Designing a minibinder against a ChrR-like cupin domain

The target, a ChrR-like cupin domain-containing protein from Gammaproteobacteria: MTPTIFNLLTVTNEPDSINWSAHAQLNRNGARIHTLFECAESAQRIALIRCDAGASAATHQHNGHETFLILDGDFEDENGIYHKGDLVIYPPGSTHAWKSSTGALIYATWGGTVTSQPPAAAFAAPAPEYDNSIYDGRHLV

The starting binder, 73 residues long: SVADLSPAERARVAERAFEIILAERRGGISAEEALARLARLGLDVHPSVFDPSLSENQLRSTGRELASGRVGL

Predicted starting complex, target first:
């Protein structure tokens, strides 16, 4: 058994070469998806997402964890504006709408389904509150 | 719903979704009619599915993605 291997840093150099599908379910506007891995039995899924400048999605619920890493550009929701290198982790039951004014390239994983929610009010993203628990406290002084 | 389809049913929905999107691309039906037909397959999608920058192979991949029952980010 050999592993499946991707170099995600390489994809940021030539994002137009990826075999994108439209990502338009449940009112996603201006997004594309390429699935890297899926397993129906575990509900695990890994994909790349590309947002055009001005892309958006209406409010939806994460029924498992959703994890996303910003590879390029900016991405925002009700909880923050996320930049290249940010890893964002949403627990089961969490909801958000999102938008990307700049466009973005995103690596995302799911451990459950994603379902629609009623439209939420317009939002302005706050400054993100990063979790600093990965740092030794002595280095933060 | 597409989440409950067998593999064979899912393949048929993917092919039909591709055919609808391609018909819209080629001017054979309006975007409004294409969305109505996709909805009758159980696919609730935004009009941006009719992305003119996608190649025909990517429209086929879109059909499979829509039929997967998986919704992403």
């Amino acid at each position: 058994m050999t592993p499946t291997i991707f170099n995600l840093l390489t994809v940021t150099n030539e994002p137009d070469s990826i075999n994108w599908s439209a990502h338009a379910q449940l009112n996603r506007n201006g997004a594309r998806i390429h699935t890297l891995f899926e397993c129906a039995e575990s509900a695990q899924r890994i994909a790349l997402i590309r947002c055009d400048a001005g892309a958006s999605a209406a409010t939806h619920q994460h029924n498992g964890h959703e994890t996303f890493l910003i590879l390029d550009g900016d991405f925002e929701d009700e909880n923050g504006i996320y930049h290249k290198g940010d890893l964002v982790i949403y627990p089961p039951g969490s909801t958000h709408a999102w938008k990307s004014s700049t466009g973005a390239l995103i690596y995302a994983t799911w451990g459950g389904t994603v379902t629609s929610q009623p439209p939420a009010a317009a939002f302005a993203a706050p400054a993100p509150e990063y979790d600093n628990s990965i740092y030794d406290g002595r280095h933060l002084v | 719903s597409v989440a409950d389809l067998s593999p064979a049913e899912r393949a048929r929905v993917a092919e039909r979704a591709f055919e609808i999107i391609l018909a819209e691309r080629r001017g054979g039906i309006s975007a409004e009619e294409a969305l109505a037909r996709l909805a009758r397959l159980g696919l609730d999608v935004h009009p941006s599915v009719f992305d003119p920058s996608l190649s025909e192979n990517q429209l086929r991949s879109t059909g499979r993605e829509l039929a997967s029952g998986r919704v992403g980010l």

The site combines a long target loop, Ile18 to Gly30, with strands bearing charged residues (Arg32, Glu38, Arg45) and a largely hydrophobic pocket (Ile49, Phe68, Phe75, Trp98). The binder meets it with the loop preceding its third helix, that helix, and its C-terminal tail. All structures and effects on binding here come from computation, not experiment.

Each design mutates the parent sequence, meaning the best one so far, and is compared with it. Mutations always refer to the binder.

Problem. Can the Ser48Ile variant out-bind the starting sequence?

Solution. No, it is predicted to fall far short. Binder Ser48 lies in the loop before the third helix and hydrogen-bonds to the backbone of target Arg28. Isoleucine replaces the hydroxyl with branched hydrocarbon, which probably suits this polar spot poorly. The variant cannot be placed reliably on the target, so its contacts are unknown.

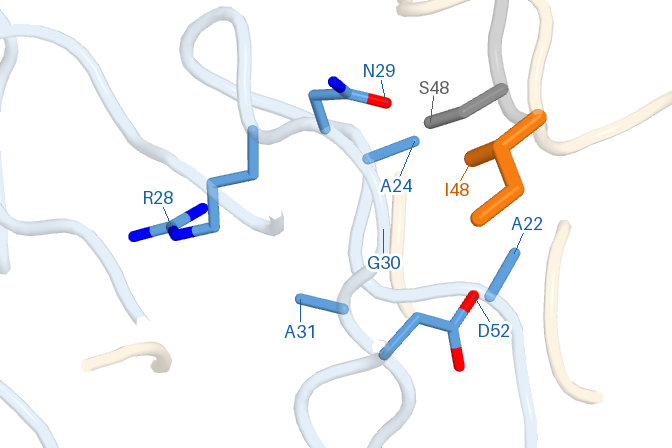
Ser48Ile near target Arg28, Asn29 and Gly30, with the old side chain gray, the new one orange and target residues blue. Only one of the repeated predictions is pictured each time, with dashes for its possible hydrogen bonds; only those that persist from model to model count as bonds in the text.

Problem. How would Leu54Gln+Thr62Asn change engagement with the target?

Solution. It greatly weakens predicted engagement. The binder's loop residue Leu54 rests against target Trp20 and Ala22, which polar glutamine only grazes. In the third helix, Asn62 keeps threonine's contacts with target Ala22 but loses the backbone hydrogen bond to target Ser21. Lost hydrophobic packing is a plausible cause, though the two mutations cannot be separated.

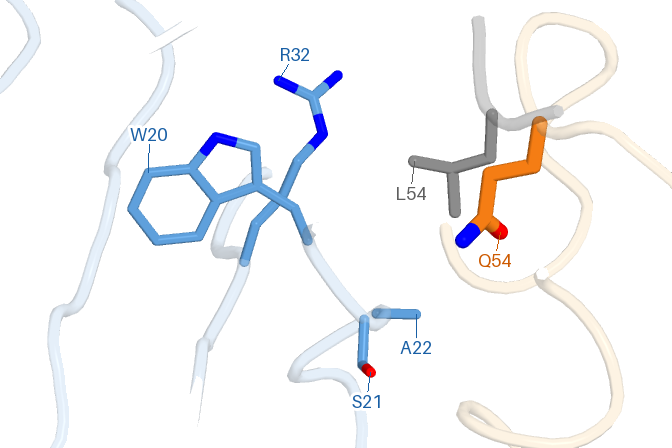
Leu54Gln beside target Trp20, Ser21, Ala22 and Arg32.

Problem. Is binding enhanced by Leu73Thr?

Solution. No, predicted binding is diminished. Leu73, the binder's last residue, reaches into the pocket among target Ile49, Glu66, Phe68, Phe75 and Ile106. Threonine adds a backbone hydrogen bond to target Glu66 but loses touch with target Ile49, Phe68 and Ile106. It seems too small and polar to fill the space.

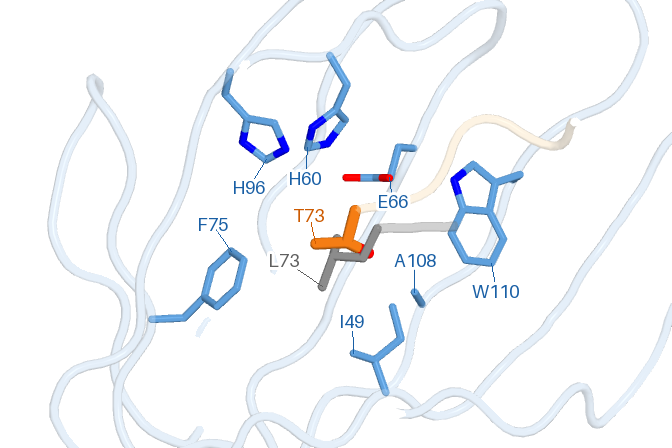
Leu73Thr among target Ile49, Glu66, Phe75 and Trp110.

Problem. Is binding lost with Val49Ile?

Solution. No, it is predicted to be preserved. The binder's loop residue Val49 touches target Ala24, and the slightly longer isoleucine also reaches target Ala22. The extra carbon appears tolerated but brings no clear benefit, so valine stays.

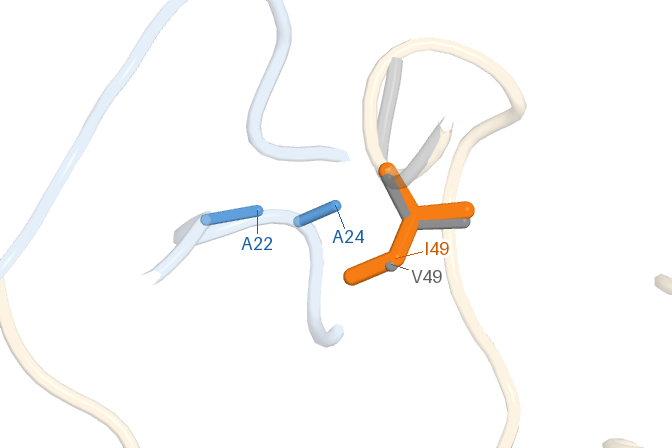
Val49Ile next to target Ala22 and Ala24.

Problem. Could you say whether Ser61Asn is favourable for binding?

Solution. It is neutral in the prediction. Position 61, in the binder's third helix, keeps its backbone hydrogen bond to target Ser21, and the new amide adds a bond to target Asn19. Such a bond may do little more than replace one with water. Serine is retained.

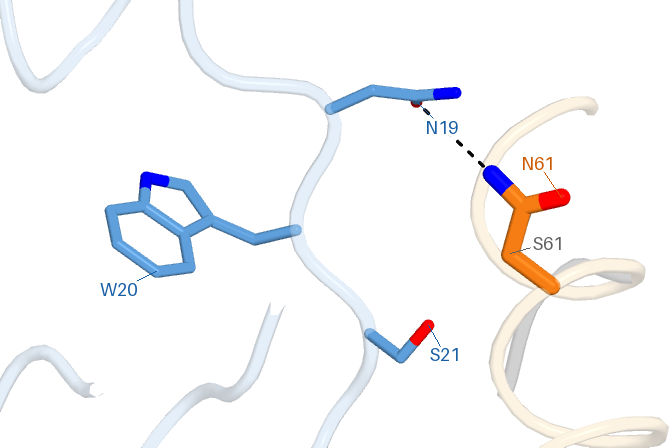
Ser61Asn near target Asn19, Trp20 and Ser21.

Problem. Should we worry that Leu73Ile might wreck binding?

Solution. No, it is predicted to enhance it. Like leucine, isoleucine contacts target Ile49, Phe68 and Phe75, but it trades target Glu66 and Ile106 for packing against Trp98. Its backbone hydrogen bond to target Trp98 gives way to one with His23, and binder Gly72 gains a bond to target Trp110. Branching nearer the backbone may seat the tail better while keeping it hydrophobic. This design becomes the parent sequence.

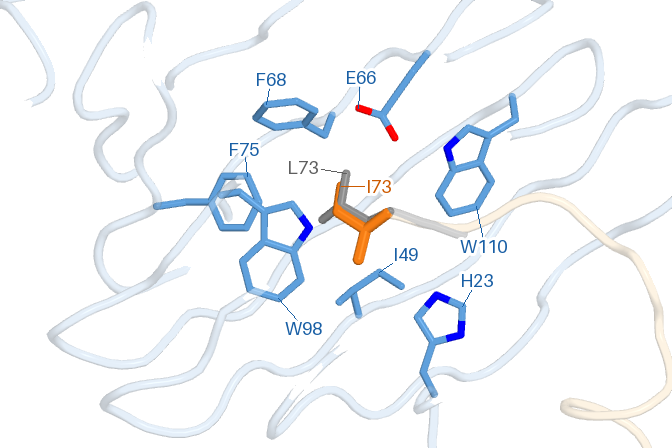
Leu73Ile among target His23, Ile49, Phe68, Phe75 and Trp98.

Problem. Can Ser48Ala out-bind the new parent sequence?

Solution. No, the model has it falling short. In this parent, binder Ser48 hydrogen-bonds to the backbone of target Arg28 and Gly30. Alanine still touches target Asn29 but makes neither bond. Since alanine adds no bulk, the hydroxyl itself appears to matter.

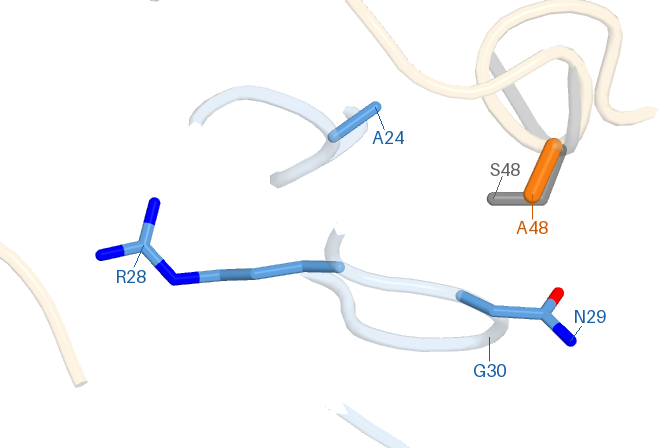
Ser48Ala beside target Arg28, Asn29 and Gly30.

Problem. What does Val45Phe+Ser68Tyr do to engagement with the target?

Solution. Computed engagement is much weaker. The binder's loop residue Val45 lies against target Ala24 and Gln25, while Ser68 in its third helix just brushes target Gln25. Two aromatic rings may crowd this stretch, but the model yields no trustworthy arrangement of the complex, and neither mutation can be singled out.

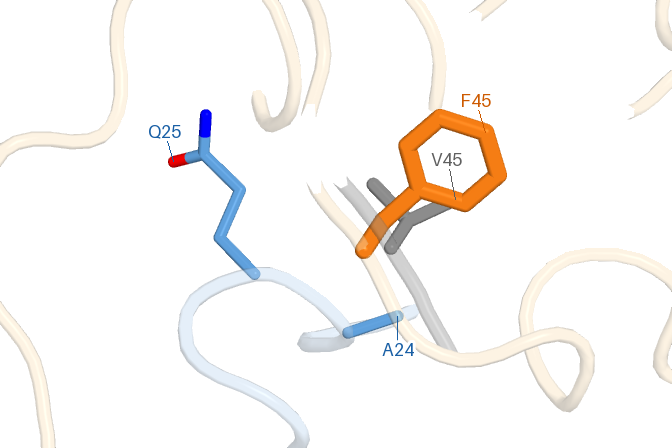
Val45Phe near target Ala24 and Gln25.

Problem. Does Asp44Gln+Glu65Leu enhance binding?

Solution. No, binding is predicted to diminish. The binder's loop position 44 only skims the target with either residue. Glu65, in the third helix, forms a salt bridge with target Arg45 and hydrogen bonds with target His23 and Gln25. Leucine lies against target Ser21, Gln25 and Ile33 but loses those polar links. That is the likelier cause, although the pairing leaves it unproven.

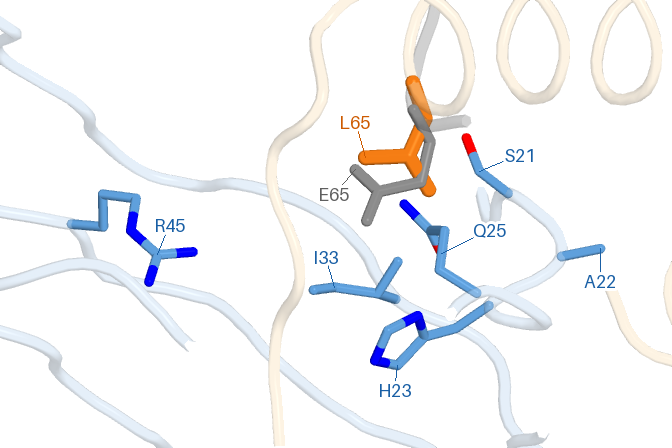
Glu65Leu among target His23, Gln25, Ile33 and Arg45.

Problem. Is binding lost with Asp44Asn+Ile73Arg?

Solution. Yes, predicted binding declines sharply. Binder position 44 again makes only glancing contact. Arg73 gives up isoleucine's packing with target Ile49, Phe68, Phe75 and Trp98, and lies against target Trp110 instead. A long, charged side chain probably cannot settle in the hydrophobic part of the pocket, though Asp44Asn may contribute.

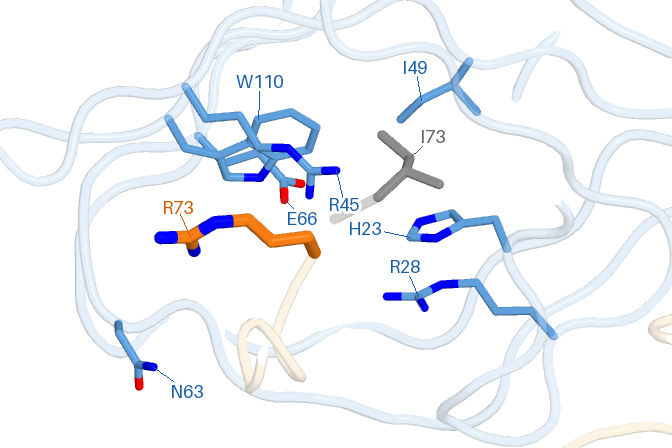
Ile73Arg near target Arg28, Ile49, Glu66 and Trp110.

Problem. Is His46Phe a favourable change?

Solution. No, the prediction is strongly unfavourable. The binder's loop residue His46 nestles against target Asn27, Arg28 and Asn29. Phenylalanine keeps the backbone-to-backbone hydrogen bond with target Ala24, but lies against target Leu26 and Asn27, away from Arg28 and Asn29. Binder Ser48 also loses its bond to target Gly30. The smaller, polar ring seems better suited to this turn.

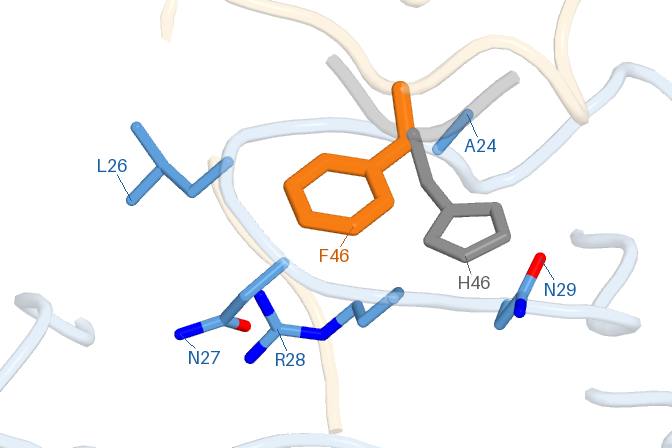
His46Phe beside target Leu26, Asn27, Arg28 and Asn29.

Problem. Is there reason to fear that Arg70Lys+Val71Pro will damage binding?

Solution. No, it is expected to enhance it. In the binder's tail, Lys70 stays against target Arg45, but arginine's salt bridge to target Glu38 is absent from this model. Pro71 keeps valine's backbone hydrogen bond to target Arg45 and its contact with Trp110, while leaving target Thr113 and Val114. These losses do not explain the gain. Proline may stiffen the tail in a useful shape, but neither mutation is tested alone. Both enter the parent sequence.

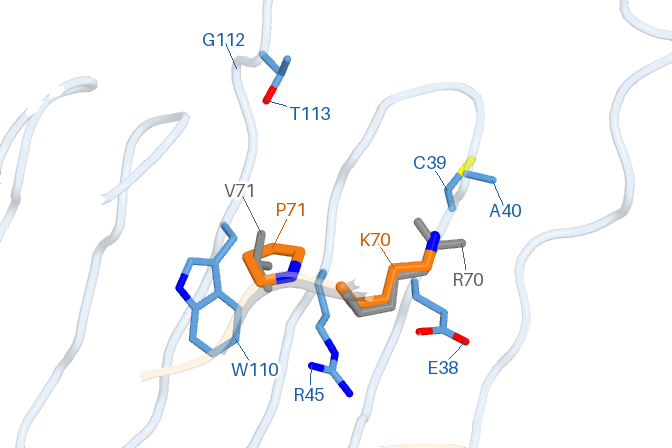
Arg70Lys+Val71Pro near target Glu38, Arg45 and Trp110.

Problem. Can Leu66Met out-bind this parent sequence?

Solution. No, its predicted binding falls short. Leu66, in the binder's third helix, sits against target Gln25, whereas methionine hardly meets it. The flexible, unbranched chain probably offers a less snug surface.

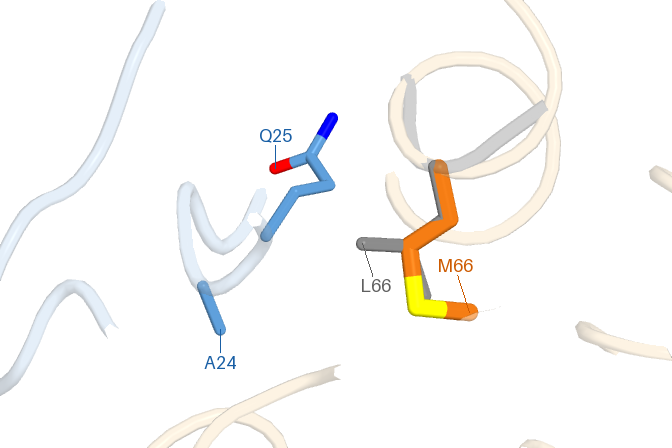
Leu66Met next to target Ala24 and Gln25.

Problem. How would Ser48Met+Ile73Val alter engagement?

Solution. It weakens engagement in the model. Binder Met48 spreads over target Ala22, Ala24 and Asn29 through Ala31, but lacks serine's hydrogen bonds to the target backbone. Binder Val73 keeps contact with target Ile49 and Trp98 and adds Trp110, yet no longer reaches Phe68 or Phe75. Both losses echo earlier designs, and either could be responsible.

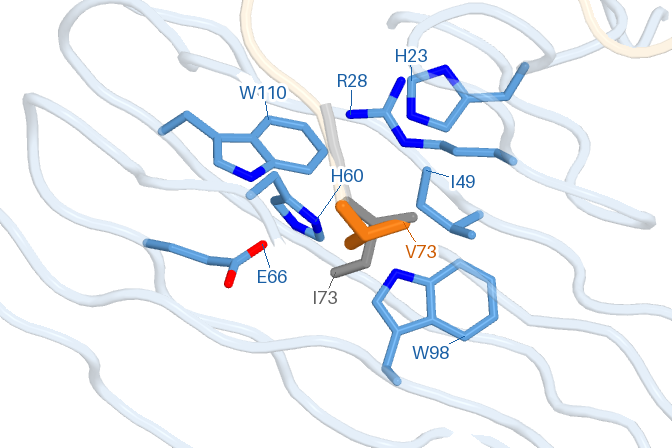
Ile73Val among target Ile49, His60, Trp98 and Trp110.

Problem. Is binding enhanced by Leu54Phe?

Solution. Yes, predicted binding is enhanced. Phenylalanine keeps leucine's contacts with target Trp20 and Ala22 and extends to target Ser21 and Arg32. A broad, flat ring plausibly covers this patch better, and aromatic rings pair well with tryptophan and arginine. Elsewhere, binder Leu43 and Asp44 gain contacts with target Gln25, while binder Glu65 loses its hydrogen bonds to it. Phe54 joins the parent sequence.

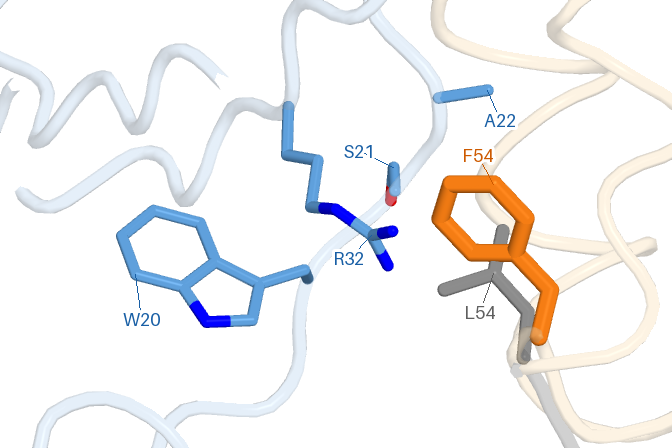
Leu54Phe beside target Trp20, Ser21, Ala22 and Arg32.

Problem. Does Gly72His cost any binding?

Solution. Yes, the computed decline is large. In the binder's tail, Gly72 makes a backbone hydrogen bond to target Trp110. Histidine loses it, despite touching target His23 and Leu26 and hydrogen-bonding to target Arg28. Glycine's small size and backbone freedom may be what let the tail enter the pocket comfortably.

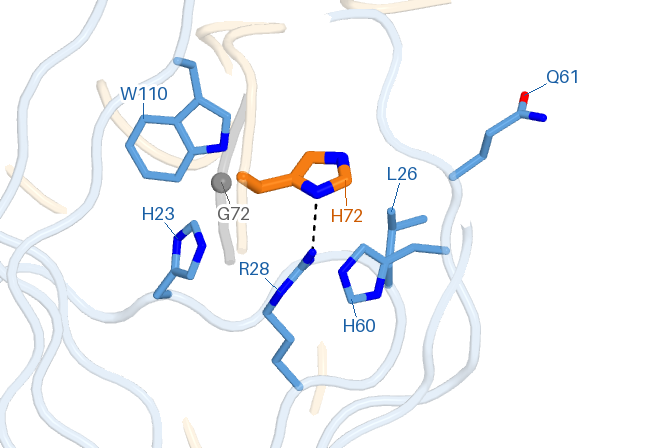
Gly72His near target His23, Leu26, Arg28 and Trp110.

Problem. Would Glu65Trp be favourable for binding?

Solution. No, it is predicted to be unfavourable. Tryptophan lies against target Ser21, His23, Ile33 and Arg45 and hydrogen-bonds to target His23 and Gln25, but it cannot form glutamate's salt bridge with Arg45. Together with the design containing Glu65Leu, this suggests that negative charge matters more here than added surface.

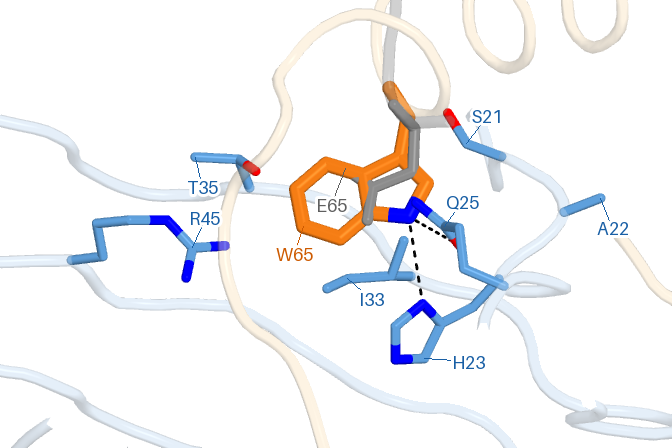
Glu65Trp among target His23, Gln25, Ile33 and Arg45.

Problem. Should we be concerned about Val49Phe?

Solution. Yes, binding is predicted to worsen greatly. In this parent, binder Val49 touches target Ala22, and phenylalanine adds target Ala24. Isoleucine reached the same pair harmlessly, so those contacts do not explain the drop. The larger ring may displace the binder's loop, since binder Leu43 loses contact with target Gln25 and binder Asp44 with target Leu26.

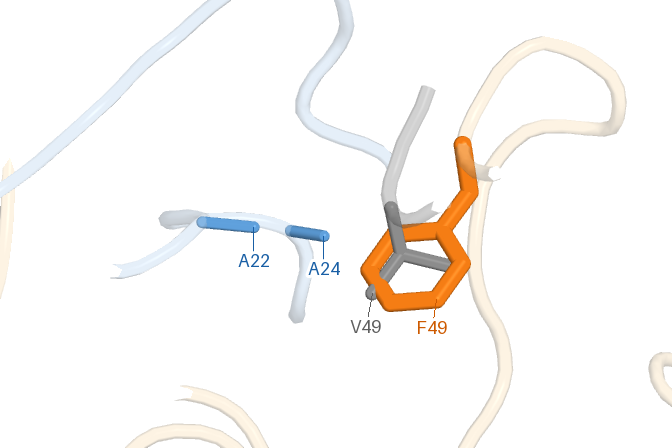
Val49Phe next to target Ala22 and Ala24.

The best design overall carries Leu54Phe+Arg70Lys+Val71Pro+Leu73Ile. Its interface is modelled with confidence, and its predicted binding is far better than that of the starting sequence.

Its sequence: SVADLSPAERARVAERAFEIILAERRGGISAEEALARLARLGLDVHPSVFDPSFSENQLRSTGRELASGKPGI

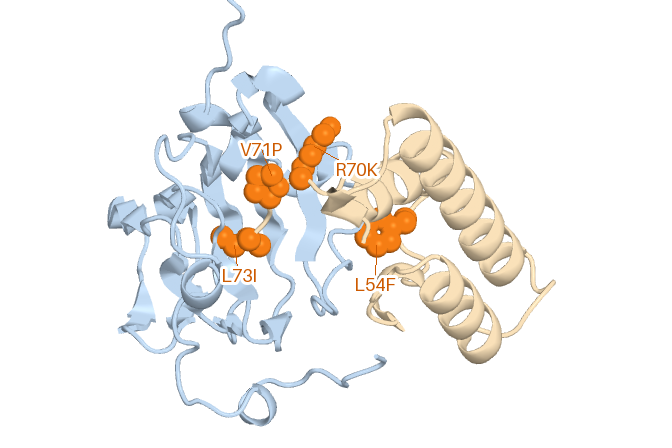
The whole final complex, with the target pale blue, the binder pale orange and the side chains that differ from the start as orange spheres.

For this target, the predictions favor hydrophobic anchors at binder positions 73 and 54. Isoleucine does best at 73, in the pocket formed by target Ile49, Phe68, Phe75 and Trp98, and phenylalanine does best at 54, against target Trp20 and Arg32. They favor leading into the pocket with binder Lys70 and Pro71, supported only as a pair, followed by Gly72.

Between the anchors and along the target's loop, they favor keeping specific polar groups: binder His46 against target Asn27 through Asn29, the Ser48 hydroxyl at the target backbone, and the Glu65 charge opposite target Arg45. Binder position 49 suits valine or isoleucine, 61 accepts serine or asparagine, and 66 prefers leucine to methionine.

The predictions argue against smaller or polar residues at the anchors, bulky rings at binder positions 49 and 72, and exchanging those polar groups for hydrophobic surface, even when the replacement touches more of the target.